Minibinder variants against acyl-homoserine-lactone synthase

The target was acyl-homoserine-lactone synthase from Betaproteobacteria.

Target sequence: MNATITIGAQKHFDLDVLADMYRLRAKVFGERMGWEVAILSGMEIDGYDALSPHYLLVHDEKNTLCGCWRLLPTVGPYMLRDTFGQLLHGQSAPSSPDVWELSRFAIVSPTKGGFGFAALVLDTMREVVRFADRMGIARYVTVTTTAVERMLRMAGIETHRFGPPIRIGVENAVGLTIELGAQTHQALFEQVEEAH

Starting binder sequence: SDEEEDLNLLKKFLSLMDEAAKLILEVKEEAKKTGKDAEVELSRSFTYKSSKIIYKFRHVFEVKNGELRYKFYFFKDGKKVKLLQGF

Here is the predicted structure of the unmutated complex.
């Protein structure tokens, strides 16, 4: 299966595409994680969405939305610094045009025929790094789980914690930098990905 | 249709978000400049499925120990809505 991955500013996307994304977020974060969601009739939207973020969207070959990610520049407000600052463990938060934040990550595996979850996650990582290269982004930061951290490190992506995990709700959360240097590029682009 | 109602609601919400974006940044700069908490509140009435719904959004930059912290509060018809704590 060939997924289409699109990254653009919020205004780039048509209204029905944005609605689909906010509904996917409501489904993933409300139904799967048990968090309170649904600001607008089954759509999950928060205050950071008012800051005109960029979105990464994944559509399968039937044009069904199956993934999203939110990108925020650190020169403005972002979640690690402004909501989950305890995960910085007293270290300075980035505030630079070459550092962006990733949040609201969701991937829903479409069908088992032709395309797996792990391959789709790797493709989204490749696209967000290609975006970074185009935009002059040297590094991402994120709040994530220790399980996702482990997945990134197993894929060879260079990550560093701001400090030890802290329990937030039901998750063991950690603040990370994701370095976009030679190690990460080698892990993502120097191995030929086999199509099935 | 229900889809048209949802999209119309989202369109109005996104228009409110566009209006808020500059104000949020101005409030951030005011809090940084003064060293004191600063906020902006925006309220809009929406018609959805023949009902009037009043949404209010409050954006706050709190100053604590010289650091700014952003808080976002959402109210539906005057009642505070507990927002997602996730990331």
């Amino acid at each position: 299966m060939n997924a289409t991955i699109t990254i653009g500013a919020q205004k780039h996307f048509d209204l029905d595409v944005l609605a689909d994304m906010y509904r996917l977020r409501a489904k993933v974060f409300g139904e799967r994680m048990g968090w309170e969601v649904a600001i607008l009739s089954g759509m999950e939207i928060d205050g950071y969405d008012a800051l005109s973020p960029h979105y990464l969207l994944v559509h399968d070959e039937k044009n069904t939305l199956c993934g999203c990610w939110r990108l925020l520049p650190t020169v403005g407000p972002y979640m690690l610094r402004d909501t989950f600052g305890q995960l910085l463990h007293g270290q300075s938060a980035p505030s630079s045009p070459d550092v962006w934040e990733l949040s609201r990550f969701a991937i829903v595996s479409p069908t088992k025929g032709g395309f797996g979850f792990a391959a789709l996650v790797l493709d989204t990582m490749r696209e967000v790094v290609r975006f970074a290269d185009r935009m002059g982004i040297a590094r991402y930061v994120t709040v994530t789980t220790t399980a996702v951290e482990r997945m990134l490190r197993m894929a060879g992506i260079e990550t560093h914690r701001f400090g030890p995990p802290i329990r937030i709700g039901v998750e063991n959360a950690v603040g990370l930098t994701i370095e976009l240097g030679a190690q990460t590029h080698q892990a993502l682009f120097e191995q030929v990905e086999e199509a099935h | 249709s229900d889809e048209e109602e949802d999209l119309n609601l989202l369109k109005k919400f996104l228009s409110l978000m566009d209006e808020a974006a500059k104000l949020i940044l101005e409030v951030k700069e005011e809090a940084k400049k003064t060293g004191k908490d600063a906020e902006v509140e925006l309220s809009r009435s929406f018609t959805y499925k023949s009902s009037k719904i009043i949404y209010k959004f409050r954006h706050v930059f709190e100053v604590k120990n010289g650091e700014l912290r952003y808080k976002f509060y959402f109210f539906k018809d005057g009642k505070k809505v507990k927002l997602l704590q996730g990331f």

All structures and binding effects here were computed rather than measured, and experiments might disagree.

The first round changed binder Met17 to Gly and Lys28 to Asn, and predicted binding was far better. Both sat in the binder's helix. Met17 had rested against target Asp49 and Ala50, and with its bulk gone, binder Phe13 reached both. Asn28 lay against target Pro77, whereas the lysine had held a positive charge near target Arg81. Less crowding or less repulsion could explain the gain, and this variant became the baseline.

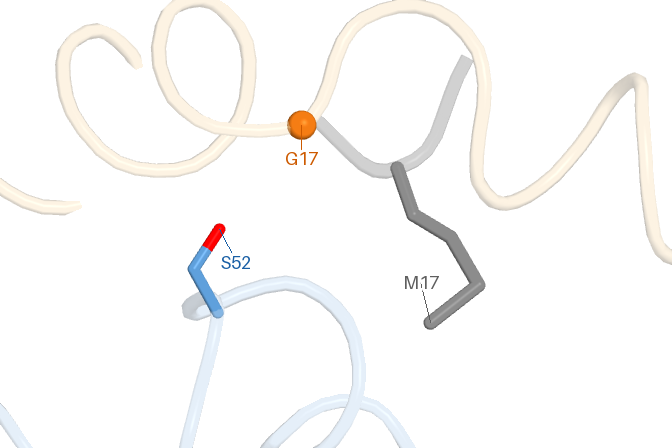
Met17 to Gly near target Ser52, with the old binder laid onto the new pose, the old side chain gray, the new residue orange and the target blue. In every panel, a dashed line is a polar contact in that particular model; a bond that most other predictions lack is treated as absent in the text.

Round two changed Asn28 to Lys and Ser45 to Thr, and modelled affinity fell far below the baseline. The restored lysine formed a salt bridge with target Asp82, but left Pro77 and again approached Arg81. Binder position 45 made no steady contact in either form, so repulsion at position 28 was the likelier cause.

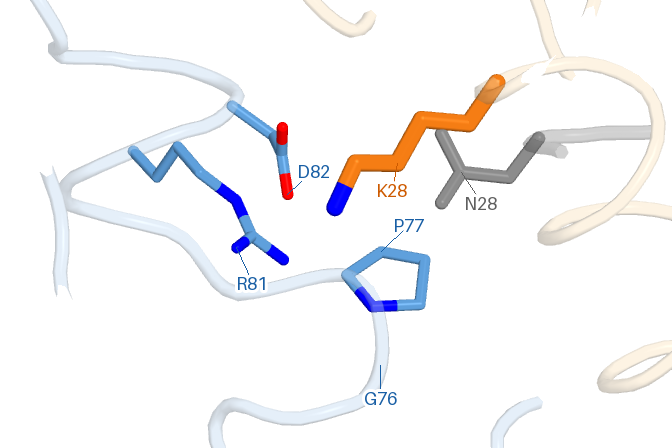
Asn28 to Lys beside target Pro77, Arg81 and Asp82.

In round three, Asp6 to Trp with Lys11 to Phe was a predicted setback. The new aromatic residues kept a hydrogen bond to target Ser41 and contact with target Leu15, respectively. However, binder Leu9 left target Leu40, and binder Phe13 left target Ile45 and Asp49, suggesting that the added bulk unsettled the helix.

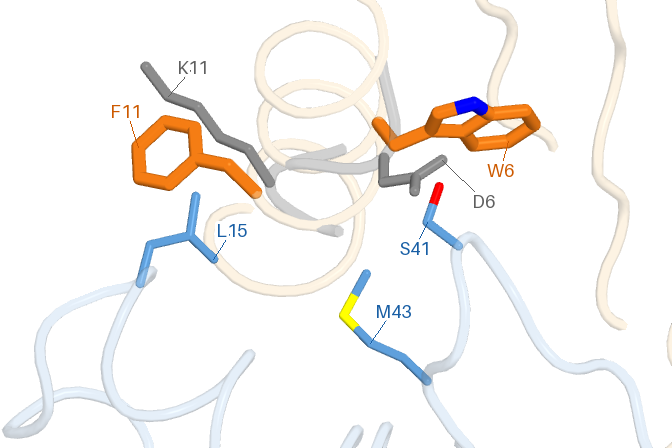
Asp6 to Trp and Lys11 to Phe with target Leu15, Ser41 and Met43.

With Lys82 to Pro and Leu84 to Lys in round four, the binder was expected to bind about as well as before. Both original residues, in the terminal loop, only grazed the target around Glu36 and Ala38, so there was probably little to lose. The baseline stayed.

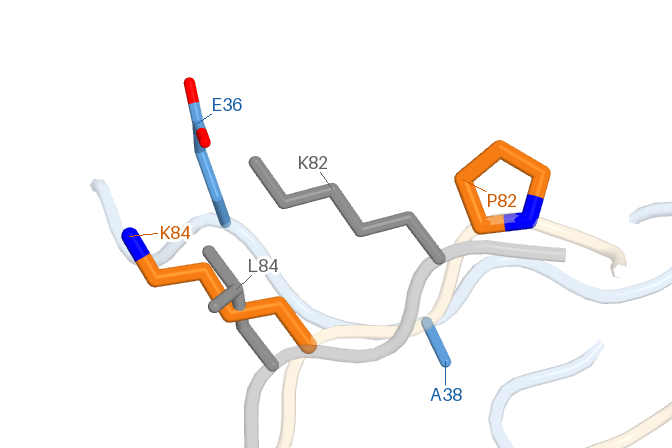
Lys82 to Pro and Leu84 to Lys near target Glu36 and Ala38.

Round five changed Asp6 to Val and Tyr70 to His, and computed affinity roughly matched the baseline. Valine gave up the hydrogen bond to target Ser41 but still touched Met43. On the third strand, histidine preserved the contacts with target Tyr48 and Asp82, apparently an adequate ring in this setting. Neither mutation was kept.

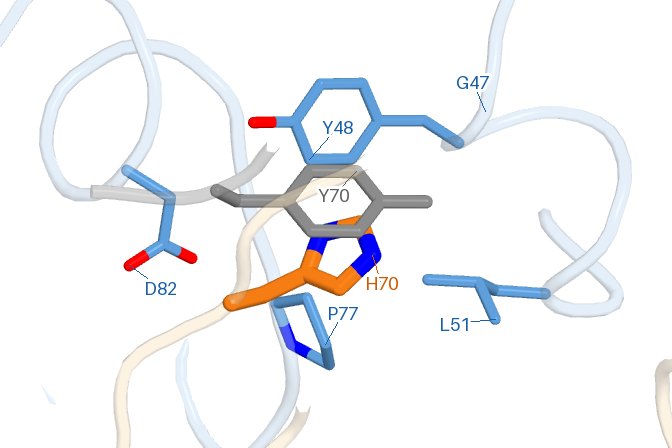
Tyr70 to His among target Gly47, Tyr48, Pro77 and Asp82.

In round six, Asn28 to His with Gly86 to Asp was predicted to make little difference, and was set aside. Histidine, usually uncharged, met target Pro77 as asparagine had. Asp86 lost the backbone hydrogen bond to target Arg104, and binder Phe87 left target Val143, Thr144 and Thr145. The contacts did not explain why these losses were tolerated.

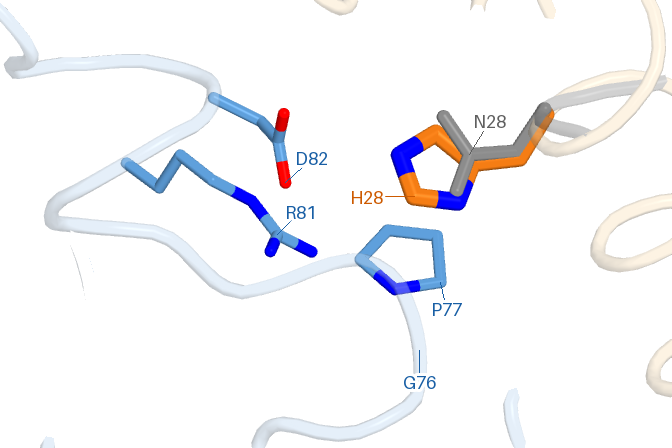
Asn28 to His beside target Pro77, Arg81 and Asp82.

With Ser1 to Gln and Gly17 to Ala in round seven, the binder was predicted to bind better, and both mutations entered the baseline. Gln1 made no steady contact, and Ala17, like glycine, only brushed target Ala50 and Ser52. The pose shifted, giving binder Asp6 a salt bridge to target Arg23 and bringing binder Leu7 against target Asp16. Alanine favors a helix more than glycine does, and may have steadied this one while remaining small.

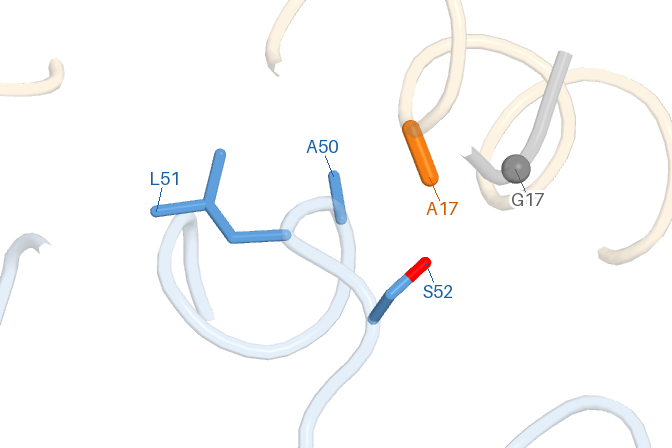
Gly17 to Ala near target Ala50, Leu51 and Ser52.

Round eight changed Phe72 to Ile and Phe87 to Arg, and predicted affinity dropped sharply. On the third strand, isoleucine retained target Gly47 but lost Asp46 and Tyr48. The terminal Phe87 had nestled among target residues including Trp35, Phe84 and Val143, with a backbone hydrogen bond to Arg104. Arginine held none of these, plausibly because its charge suited the largely nonpolar pocket poorly. Either mutation could have been costly.

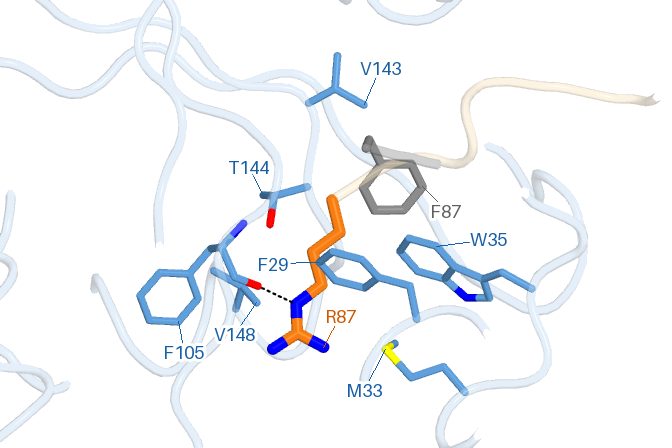
Phe87 to Arg with target Phe29, Trp35, Phe105 and Val143.

In round nine, Tyr70 to Phe with Gln85 to Tyr was a wash in the predictions, and the baseline stood. Phe70 lost the hydrogen bond to the backbone of target Gly47 but kept the ring's packing, suggesting that the hydroxyl was dispensable. Tyr85 traded contacts around target Trp35 and Ile168 for others with Thr83 and Phe84.

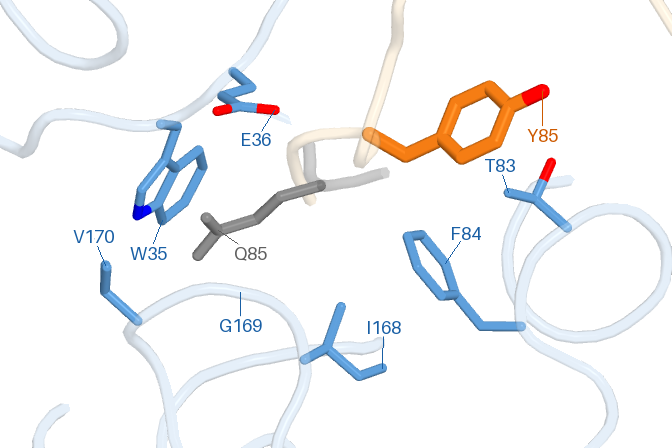
Gln85 to Tyr among target Trp35, Thr83, Phe84 and Ile168.

With Tyr55 to Ile and Phe57 to Leu in round ten, the binder was expected to bind far worse. Both rings had extended from the second strand to target Leu40, and neither replacement kept a steady contact. Hydrophobic character alone seemed insufficient without the reach of a ring, although the two positions were not tested separately.

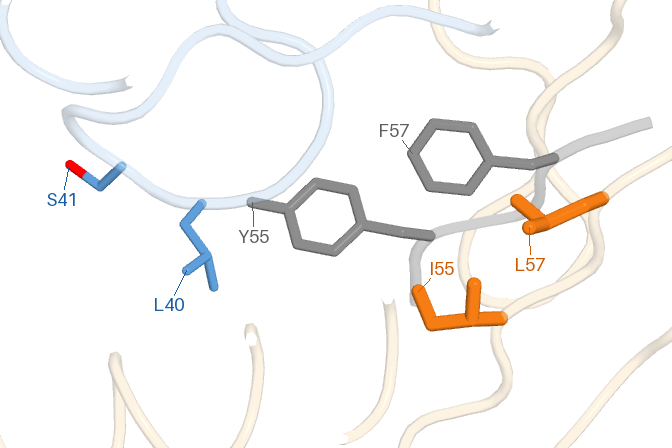
Tyr55 to Ile and Phe57 to Leu near target Leu40 and Ser41.

Round eleven changed Phe72 to Pro and Lys80 to Glu, and modelled affinity decreased greatly. Proline only skimmed target Gly47 and Tyr48, where the ring had packed, and the pose moved. Binder position 80 had no steady contact before or after. The proline was therefore the likelier cause, since it removed both an aromatic surface and a backbone amide hydrogen useful in strand pairing.

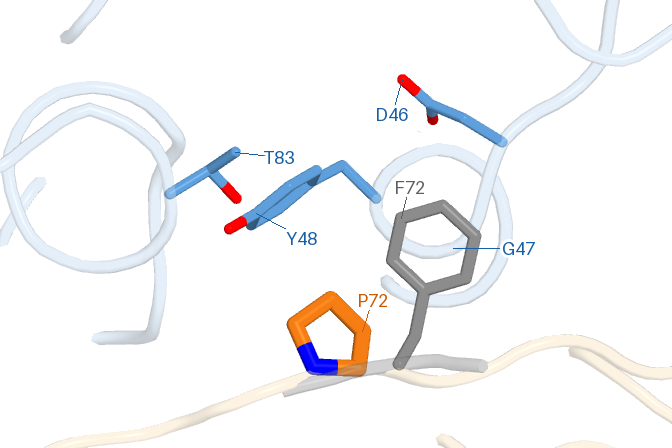
Phe72 to Pro beside target Asp46, Gly47 and Tyr48.

In round twelve, Leu16 to Phe with Phe74 to Leu was a step back in predicted binding. Binder position 16 lost its contact with target Ala50, while the smaller Leu74 kept target Leu40 but no longer reached Ala38. Poorer packing on the helix, the third strand or both may have been responsible.

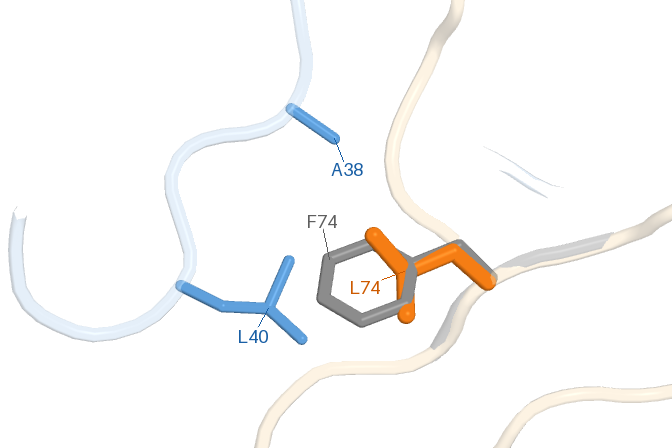
Phe74 to Leu near target Ala38 and Leu40.

With Leu16 to Pro and Leu84 to Met in round thirteen, computed binding was worse. Methionine exchanged target Glu36 for a broader surface formed by Phe29, Trp35, Val37 and Glu44. But Pro16 left target Ala50, the pose shifted, and binder Asp6 lost its salt bridge to target Arg23. A proline within the helix probably distorted it enough to outweigh any benefit in the loop.

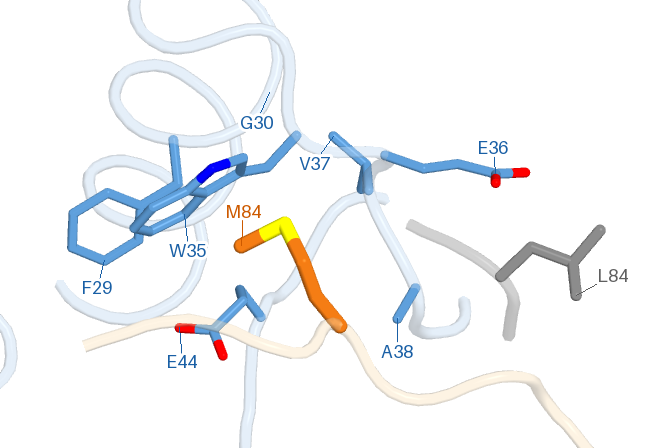
Leu84 to Met among target Phe29, Trp35, Val37 and Glu44, with the old binder laid onto the new pose.

Round fourteen changed Arg69 to Glu and Tyr70 to His, and predicted affinity fell steeply. Arg69 had lain against target Arg81 despite their like charges, and glutamate formed no salt bridge in its place. In a shifted pose, His70 met target Arg81 and Asp82 but abandoned Gly47, Tyr48, Leu51 and Pro77. Histidine had been tolerated in round five, so the loss may have reflected Glu69, the pairing or the different baseline.

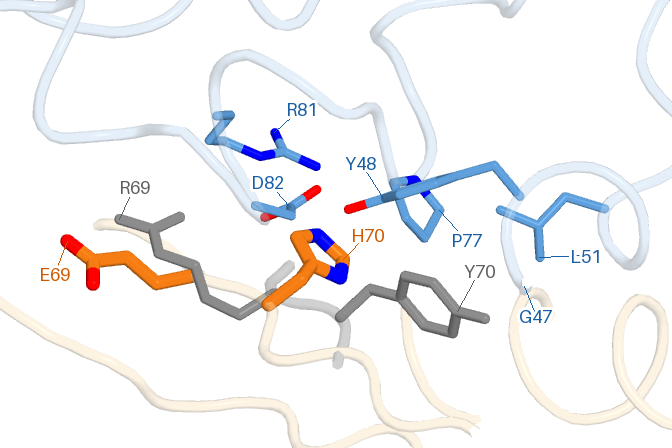
Arg69 to Glu and Tyr70 to His with target Tyr48, Pro77, Arg81 and Asp82.

In round fifteen, Glu3 to Tyr with Phe87 to Ser was a modelled setback. Tyrosine touched target Arg23 but could not replace the glutamate's salt bridge. Serine, small and polar, lost the pocket around target Trp35 and Val143. Both losses were plausible causes.

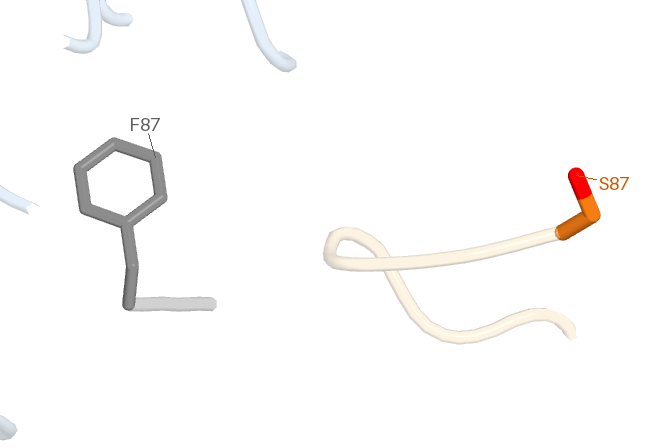
Phe87 to Ser, with the old binder laid onto the new pose and no target residue near enough to draw.

With Gln85 to Ile and Gly86 to Asn in round sixteen, the binder was predicted to bind far more weakly. Ile85 touched target Phe84 but lost the hydrogen bonds to Glu36 and Ile168. Asn86 kept the bond to target Arg104 and added one to Glu44. Both positions had tolerated other mutations, so local contacts did not readily explain the result. Farther away, binder Phe57 left target Leu40, which may have contributed.

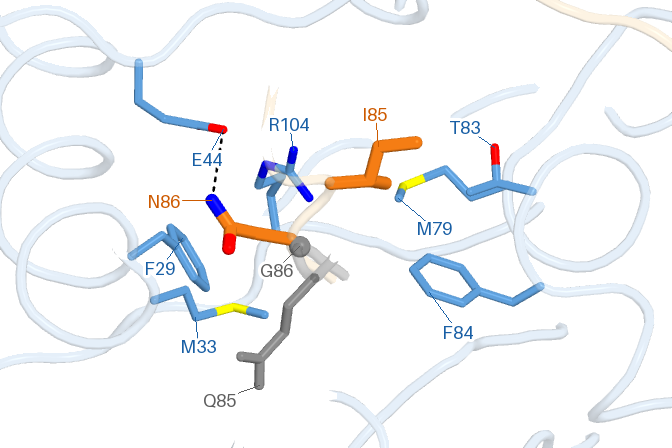
Gln85 to Ile and Gly86 to Asn among target Phe29, Glu44, Phe84 and Arg104.

Round seventeen changed binder Tyr48 to Lys and Phe72 to Trp, and computed affinity rose, making this variant the baseline. Lysine kept the tyrosine's packing and hydrogen bond with target Ser41. Tryptophan retained target Asp46, Gly47 and Tyr48 and also reached Ala38. The larger ring offered a reasonable explanation, although its effect was not isolated.

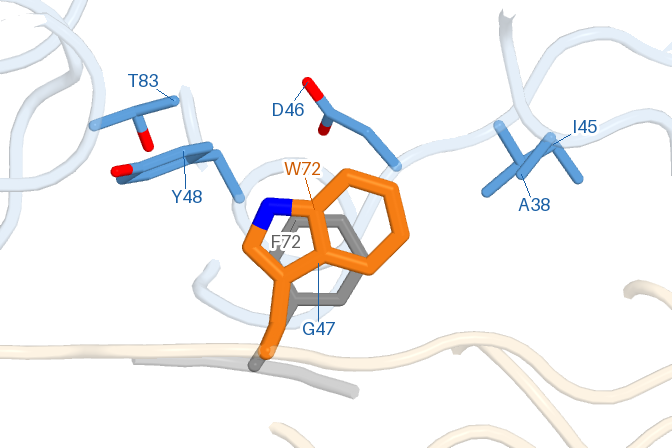
Phe72 to Trp with target Ala38, Asp46, Gly47 and Tyr48.

In round eighteen, Leu7 to Trp with Leu16 to Ser was a large predicted setback. Trp7 added target Ala19 to its contacts with Leu15 and Asp16, while Ser16 lost a faint contact with target Ala50. The pose shifted, and binder Glu3 and Asp6 both lost their salt bridges to target Arg23. The bulky ring may have displaced the helix, or serine may have destabilized it.

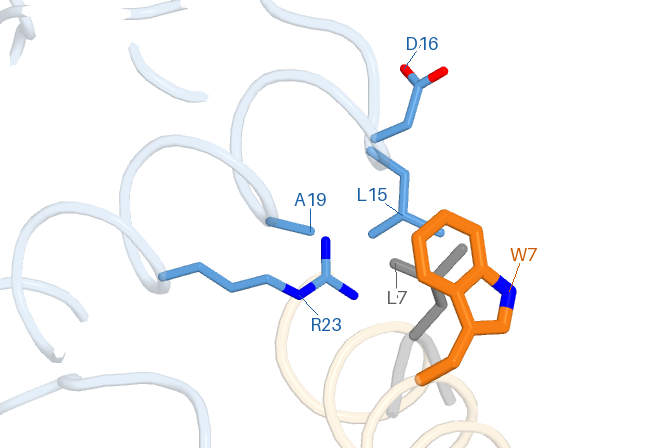
Leu7 to Trp beside target Leu15, Asp16, Ala19 and Arg23.

The best design came from round seventeen and was predicted to bind far better than the start. It carried Ser1 to Gln, Met17 to Ala, Lys28 to Asn, Tyr48 to Lys and Phe72 to Trp.

Final binder sequence: QDEEEDLNLLKKFLSLADEAAKLILEVNEEAKKTGKDAEVELSRSFTKKSSKIIYKFRHVFEVKNGELRYKWYFFKDGKKVKLLQGF

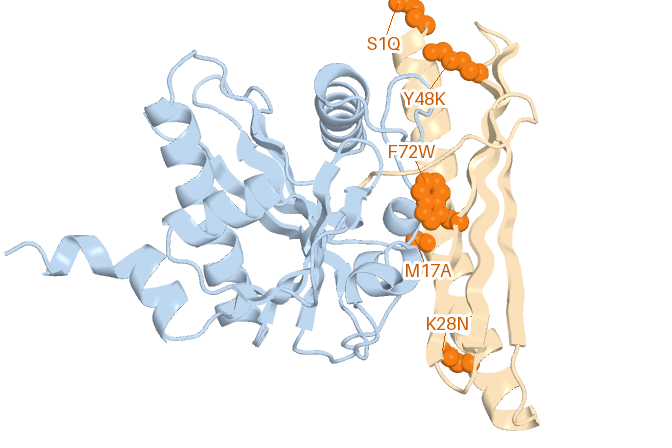
The final complex, with the target pale blue, the binder pale orange and side chains that differ from the start as orange spheres.

The predictions favored a binder helix with acidic residues at positions 3 and 6 facing target Arg23, and with nonpolar Leu7, Leu10 and Phe13 along its contact face. They also favored a small residue at binder position 17 and an uncharged one at 28, near target Arg81. On the binder's strands, the preference was for aromatic rings: at 55 and 57 against target Leu40, and at 70 and 72 over target Gly47 and Tyr48, with tryptophan at 72 in the best variant. In the binder's terminal loop, Phe87 was favored for the pocket beside target Trp35 and Val143. Mutations came in pairs, so individual effects remained inferences, but the predictions argued against proline in the helix or third strand, added bulk early in the helix, replacing binder Leu16, and exchanging the rings at 55, 57, 72, 74 or 87 for nonaromatic side chains.